# Fitting an antibody to a tail tube protein

A leucine on one strand of the tail tube protein lies at the center of this binding site, and both chains of the starting antibody Fv converge on it. Here the antibody is mutated in rounds, each variant being built from the running best and compared with it. Every structure and every effect on binding comes from computation, and none is measured.

Target sequence: MKITGNVKIREGGEELLTDGKGTLNPGGFEREAKMNGRRPVGYTENPVAPTLSVVIHHTADTDIVRLSGLTDATIILDTDTGQTWMLRGAFTTTPTPLEVGNGAVQLDMSGLALERV

Starting antibody: VH: DVQLQESGPSLVKPSQTLSLTCSVTGDFPNIAAWSWIRKFPGNRLEYMGYVYIDGRTKYNPSLKSRISITRDTSKNQYYLDLNSVTTEDTATYYCANFLLDYWGQGTLVTVSA VL: DIVLTQSPATLSVTPGNSVSLSCRASQSIGSDLHWYQQKSHESPRLLIKYASRLLSGIPSRFSGSGSGTDFTLSINSVETEDFGMYFCQQDLKTLKTFGGGTKLEIK

The two are predicted to dock like this:
């Protein structure tokens, strides 16, 4: 799902300015064929956590070190389907957010649960 | 819908390890962490902790180093081990998703000599 | 730790009357407060999320209010099926905590 607005960190009330670009993946299962030689004999499935990938604007108020070390955060976001979601127990998955030039920062996160509000 | 079911012994002797299994079936979109909760005689609820699907955990400090929550994601099973139990650990044990909106039926574990 | 204090511990009510149950947090938790009902021999049932959001399938006689530190669960015109335990639970921290509960019983 694509994000259609700013992302808010509920703890501290911070709002991260985005250009409306970003992706929320609600997670699910990854399935792989289980093979014996070239013959399929079934499949395995593994749960996949919800993930958030967003590009934020680097402003004077942006604390990149804090954002790169987020743990136990609640992230509020809106999707292109008009829904509002909370990513609960969110944490940054990259050790340092990547800058993409022109003052923008790539932020990648995962969480313990994704809840529609 | 998601279904959770606890299984394990209903009677454990003091000083032993209490071991329970939570089996999760059905559709569980958007959930990557699973919880254990217990209810004591007298109706007090205690959140014990959670395990995330990558294996990281967070535990109630009241359980100190006695608790271990583990998982086998290929089986969708989540395990509780509580070491060195006493009669004070007698409770109904529940597993639930992290949001606590889906709970198992609960299993009563009695710790008695 | 965030401590949730529920009062009263026991509330006796005649069916048809209305009641209010209190939950107080030891620090501000915004609206991260959920309410559960637990009847004998059943698992806890989520009634209200985020202080005031009534879940689908829960009777409209249940309502919740409050924010910050003081929260209330109200039941208008209590029915016999409503007797049991009621718990509040905070969800501000990933280590969740529960209140001590209020027993709703027939007068």
């Amino acid at each position: 799902m694509k994000i259609t607005g700013n992302v808010k960190i509920r703890e501290g009330g911070e709002e991260l300015l985005t250009d409306g670009k970003g992706t929320l993946n609600p997670g699910g299962f990854e399935r792989e064929a289980k093979m014996n030689g070239r013959r399929p004999v079934g499949y395995t499935e593994n749960p996949v956590a919800p993930t958030l990938s967003v590009v934020i604007h680097h402003t004077a108020d942006t604390d990149i070190v804090r954002l790169s070390g987020l743990t136990d955060a609640t992230i509020i976001l809106d999707t292109d389907t008009g829904q509002t979601w909370m990513l609960r127990g969110a944490f940054t998955t990259t050790p340092t957010p990547l800058e993409v030039g022109n003052g923008a920062v790539q932020l990648d996160m995962s969480g313990l649960a994704l809840e529609r509000v | 819908d998601v279904q959770l079911q606890e299984s394990g012994p209903s009677l454990v002797k003091p000083s032993q390890t209490l071991s329970l299994t939570c089996s999760v079936t059905g559709d569980f979109p958007n959930i990557a962490a699973w919880s254990w909760i217990r209810k004591f005689p007298g109706n007090r609820l205690e959140y014990m902790g959670y395990v995330y699907i990558d294996g990281r955990t967070k535990y109630n400090p009241s359980l100190k180093s006695r608790i271990s929550i583990t998982r086998d994601t290929s089986k969708n099973q989540y395990y509780l081990d509580l070491n060195s139990v006493t009669t004070e650990d007698t409770a109904t044990y529940y597993c639930a998703n992290f949001l606590l909106d889906y709970w198992g039926q609960g299993t009563l574990v009695t710790v008695s000599a | 730790d965030i401590v949730l204090t529920q009062s009263p511990a026991t509330l006796s009510v005649t069916p048809g009357n209305s009641v209010s149950l209190s939950c107080r947090a030891s620090q501000s938790i915004g609206s991260d407060l959920h309410w559960y009902q637990q009847k004998s021999h059943e698992s806890p049932r989520l009634l209200i999320k985020y202080a005031s959001r009534l879940l689908s399938g829960i009777p409209s006689r249940f309502s919740g209010s409050g924010s910050g530190t003081d929260f209330t669960l109200s039941i208008n015109s209590v029915e016999t099926e409503d007797f049991g335990m009621y718990f509040c639970q905070q969800d501000l921290k990933t280590l969740k905590t529960f209140g001590g509960g209020t027993k709703l019983e027939i007068k």

Antibody residues carry the prefix H: for the heavy chain or L: for the light chain, and target residues carry none. Numbering is sequential along each chain and follows no antibody convention.

The central leucine is L112. In the starting model, the heavy chain surrounds it and forms backbone hydrogen bonds with both L112 and L114. The light chain mainly faces a charged patch made up of R10, R88 and E115.

## The strand around L112

Round 1 tests H:L99->F in CDR-H3. It seems from the prediction that this mutation, when placed in the running best, is very unfavorable to binding. The leucine rests against A113 and E115, whereas the phenylalanine variant cannot be placed reliably on the target. Both side chains are hydrophobic, so the difficulty may be fitting a larger, rigid ring into the leucine's space. The starting design remains the running best.

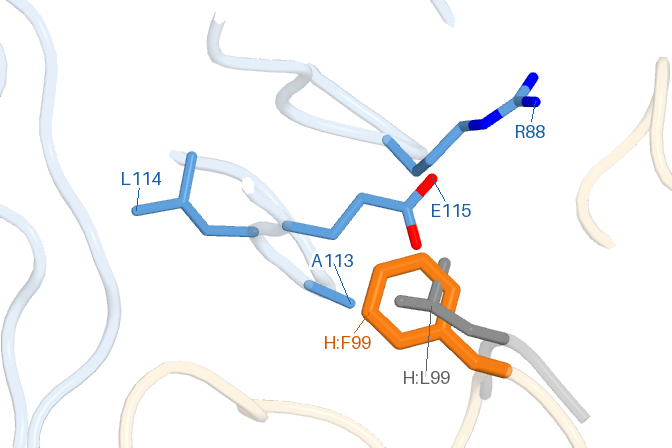
H:L99->F beside R88, A113, L114 and E115, with the old side chain in gray, the new one in orange and target residues in blue. Dashes in these pictures mark polar contacts in a single prediction; some don't hold up in repeat predictions, and the text doesn't count them.

Round 2 tests H:Y52->S in CDR-H2, and the predicted effect on binding is about neutral. Tyrosine lies against A49, F91 and L112 and hydrogen-bonds to S110, while serine only grazes L112. Elsewhere, L:D32 loses its salt bridge with R10, and L:T94 leaves L112 but gains a backbone hydrogen bond to D72. That so much can go at so little cost suggests the tyrosine contributes less than its size implies. The mutation is not kept.

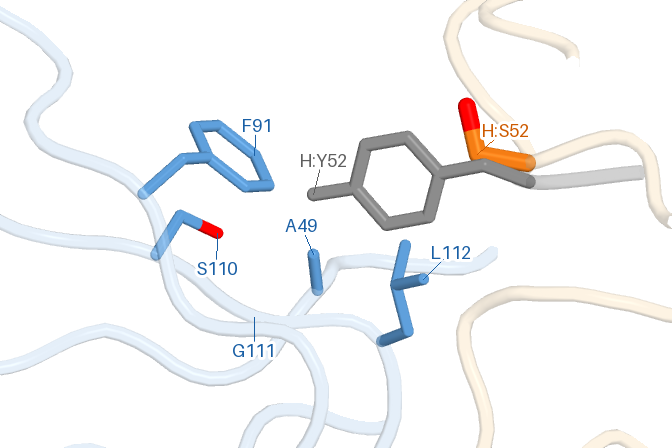
H:Y52->S with A49, F91, S110, G111 and L112.

Round 3 tests H:Y50->H, also in CDR-H2. Modeling suggests that the binder loses much of its affinity for the target. The tyrosine forms part of the wall around L112, and with histidine no dependable complex emerges. A smaller, more polar ring may cover the leucine poorly, although there are no new contacts to confirm this. Tyrosine stays.

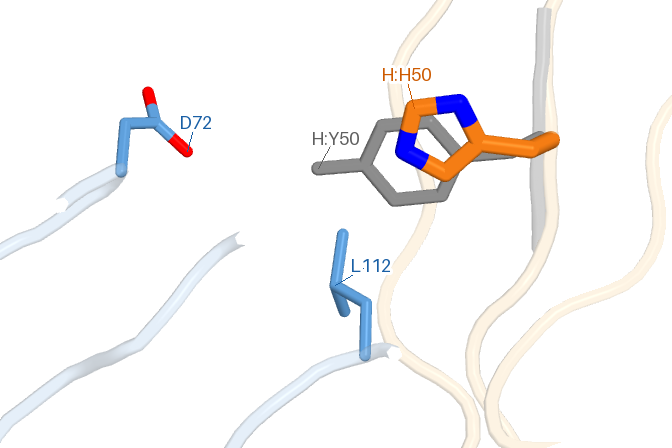
H:Y50->H near D72 and L112, with the variant laid onto the earlier design's pose.

## CDR-H1, CDR-H2 and the light-chain rim

Round 4 combines H:N30->H in CDR-H1 with L:D91->G in CDR-L3. Under these mutations, predicted binding is essentially unaffected. Histidine preserves the asparagine's packing and backbone hydrogen bond with L114, and also reaches P26, touching it and hydrogen-bonding to its backbone. Glycine keeps the backbone hydrogen bond to R88 but gives up the aspartate's salt bridge with it. The bridge from L:D32 to R10 also goes. Gains and losses may cancel, or each may be minor. Neither mutation is kept.

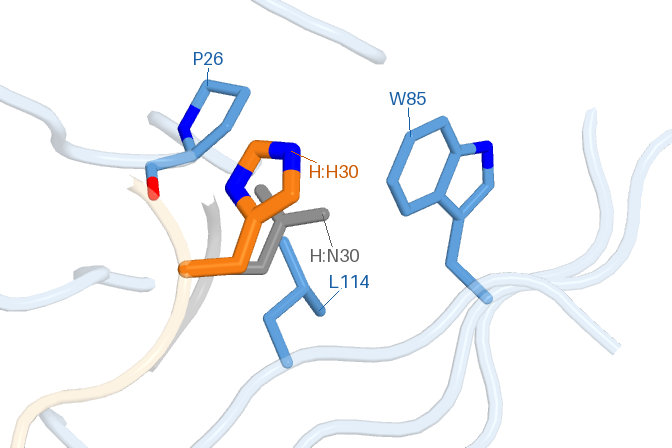
H:N30->H with P26, W85 and L114.

Round 5 pairs H:Y52->K with L:R53->N in CDR-L2. When it comes to this pair, predicted binding gets far worse, and the antibody finds no convincing position on the target. Lysine brings a charge to the largely nonpolar surface of A49, F91 and L112, while asparagine shortens an arginine that lay against V117. Since serine is tolerated at H:52, losing the ring alone is an unlikely cause. The new charge or the light-chain change could be responsible, and both are dropped.

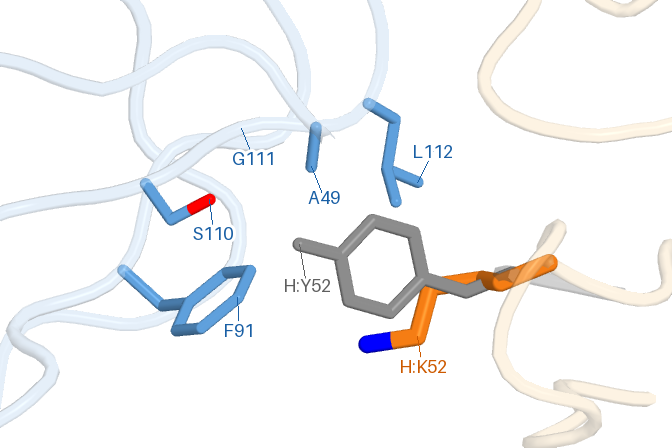
H:Y52->K with A49, F91, S110, G111 and L112.

Round 6 tests H:Y52->H. It seems that this mutation is favorable to predicted binding. Histidine still packs against F91 and L112, lets go of A49, and trades the hydrogen bond to S110 for one to the backbone of G111. A compact ring with polar nitrogens can cover a hydrophobic surface and satisfy a nearby backbone group at once. Neither tyrosine nor serine makes the G111 bond, which may explain the advantage. This variant becomes the running best.

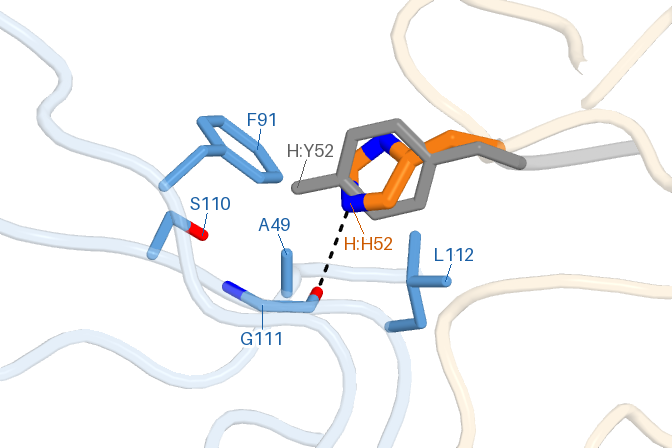
H:Y52->H with A49, F91, S110, G111 and L112.

Round 7 tests H:D54->N in CDR-H2, and the computed effect on binding is strongly negative. Aspartate and asparagine both merely brush F91, so the contacts do not explain the result. The mutation removes a negative charge with little change of shape, and that charge might help organize the loop. Aspartate is retained.

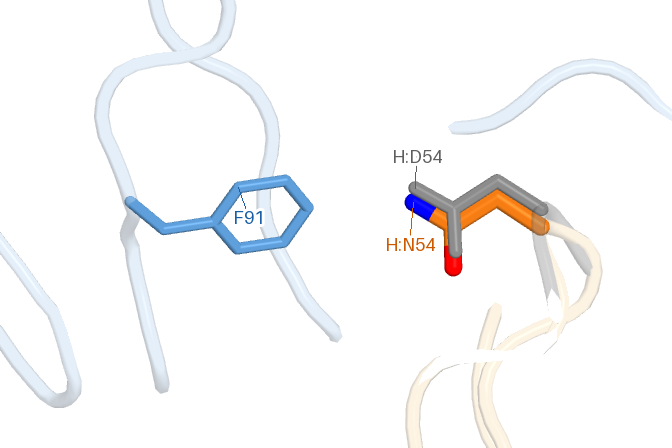
H:D54->N near F91.

Round 8 tests H:A32->Y in CDR-H1. Modeling suggests a large loss of affinity, with no trustworthy bound arrangement. The alanine tucks against A49 and L112 while its backbone hydrogen-bonds to that of L112. Where two backbones approach so closely there is often little room for a side chain, and a tyrosine ring probably holds them apart. The running best keeps alanine.

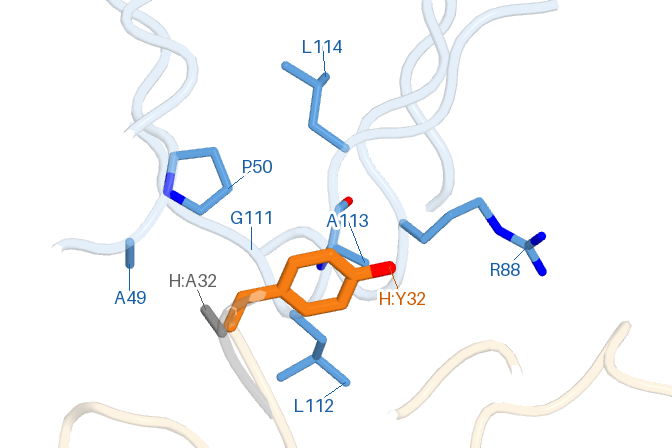
H:A32->Y among A49, P50, R88, G111, L112, A113 and L114, with the variant laid onto the earlier design's pose.

## The charged patch and neighboring CDR-H3

Round 9 tests L:K49->Y, a framework position. Under this mutation, predicted binding is worse. Lysine forms a salt bridge with E115, whereas tyrosine makes only glancing contact with R116 and V117. Next door, L:Y50 loses its hydrogen bonds to R88 and E115, and L:D32 loses its bridge to R10.

CDR-H1 does gain contacts: H:D27 meets F29, and H:P29 and H:N30 add hydrogen bonds to the backbones of G28 and L114, respectively. These apparently do not make up for the disrupted polar network, and lysine stays.

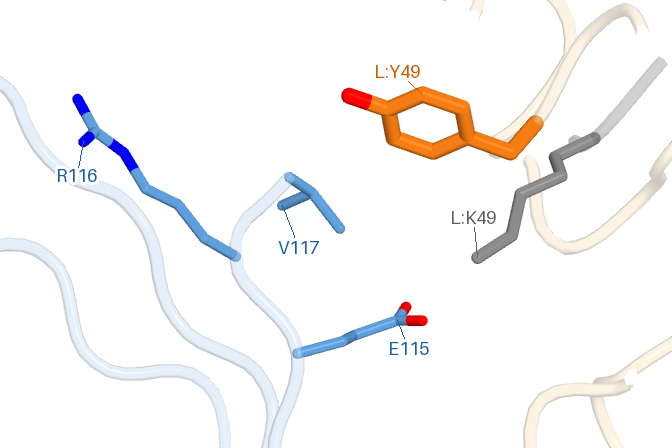
L:K49->Y with E115, R116 and V117.

Round 10 combines H:F98->Y in CDR-H3 with L:G30->L in CDR-L1. When it comes to these mutations, predicted binding gets better. Tyrosine keeps the phenylalanine's contact with L112 and extends it to A113. Leucine replaces a glycine that had no steady partner and lies against R10, whose long side chain offers a hydrocarbon surface as well as a charge. L:D32 now also forms a salt bridge with R88. Either mutation or both could account for the gain, and both enter the running best.

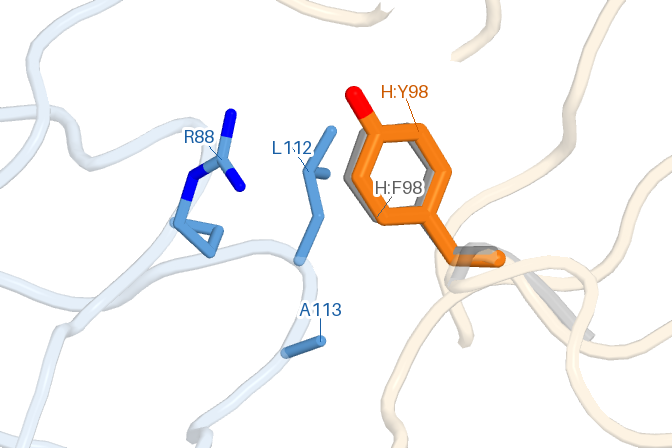
H:F98->Y with R88, L112 and A113.

## The core and its margins

Round 11 pairs H:F28->R with H:A33->M in CDR-H1. It seems that together they are highly unfavorable to predicted binding, and the model settles on no reliable complex. In the running best, H:F28 rests on the target's F29, while H:A33 touches L112 and shares a backbone hydrogen bond with it. Arginine puts a charge into an aromatic contact, and methionine may crowd the backbone pairing. Their effects cannot be separated, and neither is kept.

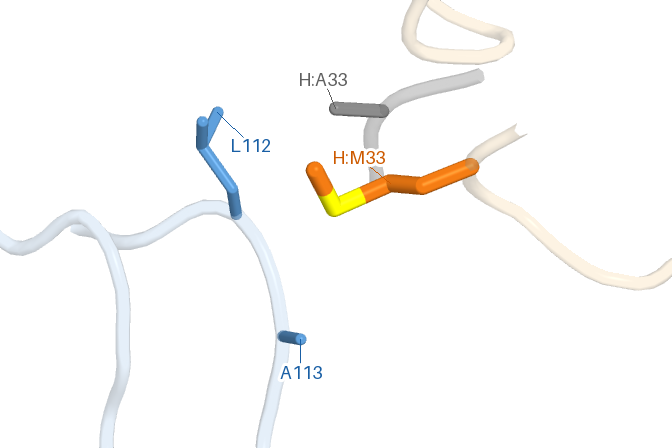
H:A33->M with L112 and A113.

Round 12 combines H:Y98->G with L:T94->G in CDR-L3. The predicted effect on binding is strongly negative. Glycine at H:98 scarcely reaches L112, where tyrosine covered both L112 and A113. Glycine at L:94 replaces the threonine's packing against D72 and L112 with a backbone hydrogen bond to D72.

The antibody shifts. H:R56 bonds to the backbone of T93, and H:K58 engages T71 and D72, but H:N30 comes away from L114 and H:A32 loses its backbone bond to L112. Removing both side chains from around L112 probably loosens the fit that aligns the backbones. The pair is discarded.

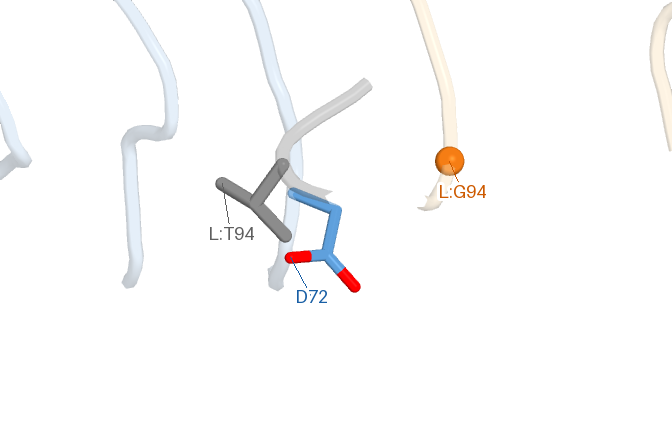
L:T94->G near D72, with the old binder laid onto the new pose.

Round 13 tests H:F28->L. Modeling suggests that the binder roughly retains its affinity. Leucine makes only slight contact with F29, but neighboring H:D27 now packs there, at the price of approaching the like charge of E45. The aromatic contact thus appears replaceable. With no clear gain, phenylalanine stays.

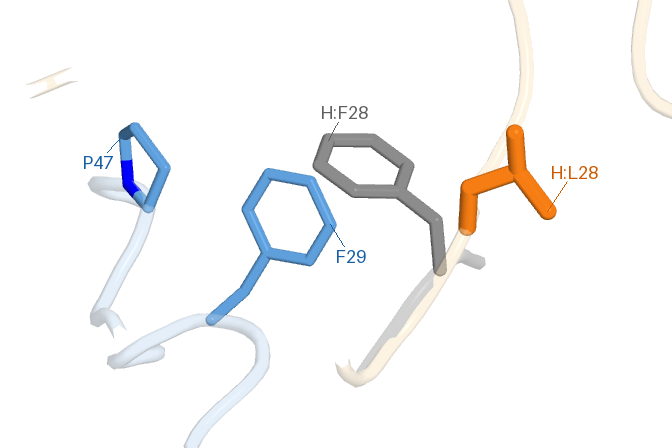
H:F28->L with F29 and P47.

Round 14 tests L:T94->V. Under this mutation, predicted binding is far worse. The antibody adopts a different pose, in which valine just grazes E11 instead of lying against D72 and L112. Valine resembles threonine in shape but has a methyl group in place of the hydroxyl. The polar group may suit the neighborhood of D72, though the contacts show no hydrogen bond that would establish this. Threonine is retained.

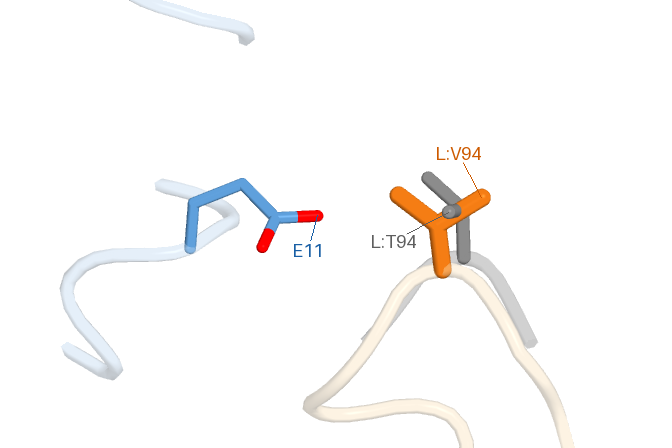
L:T94->V near E11, with the old binder laid onto the new pose.

Round 15 tests H:L99->S. When it comes to this mutation, computed binding gets much worse. Serine gains a hydrogen bond to E115 but gives up the leucine's packing on A113 and E115. The light chain loses contacts too: L:L30 and L:D32 release R10, and L:Y50 no longer packs against E115. Taken with the phenylalanine in round 1, this suggests that the position needs a nonpolar side chain of intermediate size. Leucine stays.

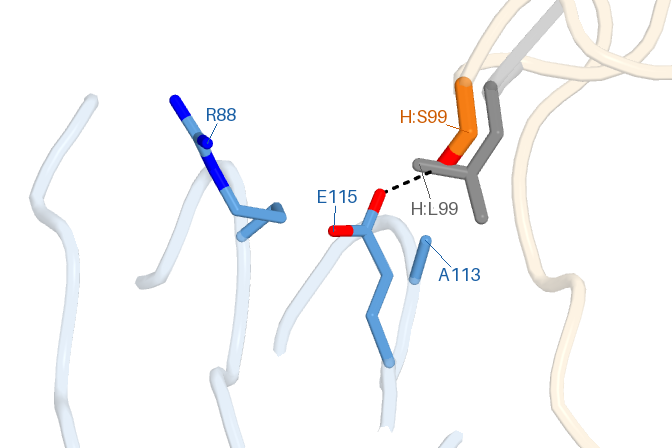
H:L99->S with R88, A113 and E115.

Round 16 pairs H:D27->L with H:A32->E. It seems that these mutations are very unfavorable to predicted binding, leaving no well-defined complex. H:D27 has only a marginal contact with F29, whereas H:A32 sits closely against A49 and L112. Glutamate would bring both bulk and charge to the spot where tyrosine fared badly. That makes it the likelier cause, although the leucine is not tested alone. Neither is kept.

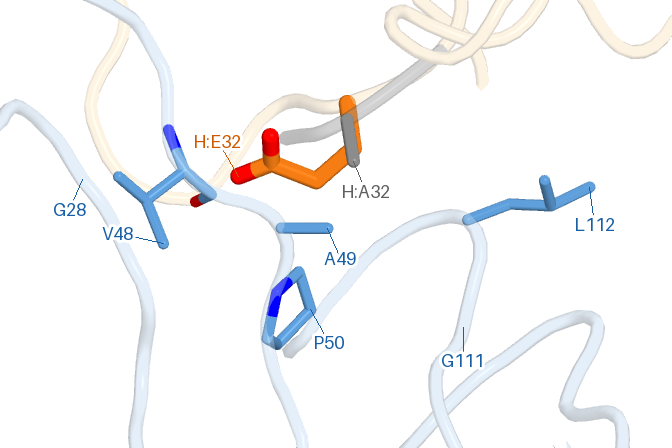
H:A32->E among G28, V48, A49, P50, G111 and L112.

Round 17 combines H:Y98->S with L:D32->G in CDR-L1. The modeled effect on binding is strongly negative. Serine still touches L112 and hydrogen-bonds to its backbone, but does not reach A113. Glycine loses the aspartate's salt bridges with R10 and R88, and L:L30 slips off R10. Core packing and charge pairing are reduced together, so the loss cannot be assigned to either. The running best is unchanged.

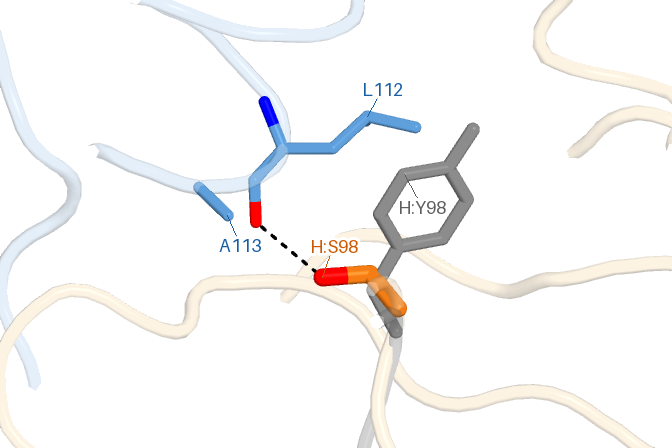
H:Y98->S with L112 and A113.

## The whole interface

The best design overall is the one from round 10, carrying H:Y52->H, H:F98->Y and L:G30->L. It is predicted to bind far better than the starting antibody, and its interface is modeled with confidence.

Final antibody: VH: DVQLQESGPSLVKPSQTLSLTCSVTGDFPNIAAWSWIRKFPGNRLEYMGYVHIDGRTKYNPSLKSRISITRDTSKNQYYLDLNSVTTEDTATYYCANYLLDYWGQGTLVTVSA VL: DIVLTQSPATLSVTPGNSVSLSCRASQSILSDLHWYQQKSHESPRLLIKYASRLLSGIPSRFSGSGSGTDFTLSINSVETEDFGMYFCQQDLKTLKTFGGGTKLEIK

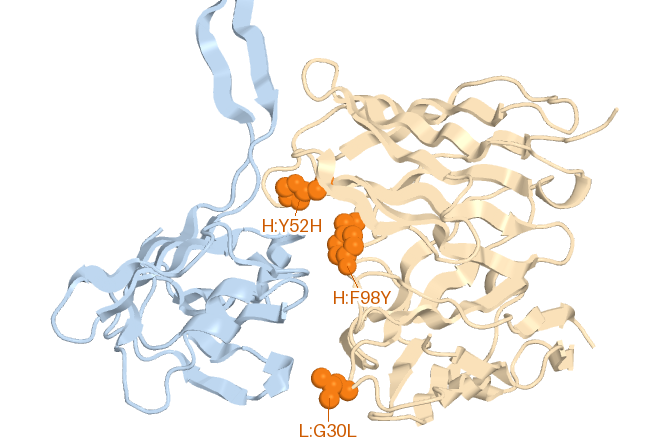
The final complex, with the target in pale blue, the antibody in pale orange and the side chains that differ from the start as orange spheres.

The predictions favor a binder that pairs its backbone with the L112 to L114 strand and closely encloses L112. Alanines at H:32 and H:33 appear to leave room for that pairing. Around them, the preferred side chains are tyrosine at H:50, an aromatic ring at H:98, leucine at H:99 and threonine at L:94. Histidine at H:52 adds a bond to the G111 backbone while covering F91 and L112.

At the charged patch, the predictions favor lysine at L:49 opposite E115, with L:Y50 bonding to R88 and E115. The best design also sets L:D32 and L:L30 against the arginines, though neither is tested alone. Aspartate is preferred to asparagine at H:54, for reasons the contacts leave open. The margins at H:28 and H:30 appear more forgiving.

The changes to avoid, by these predictions, are added bulk or charge beside the paired backbones, stripping side chains from around L112, and giving up close packing for a lone hydrogen bond.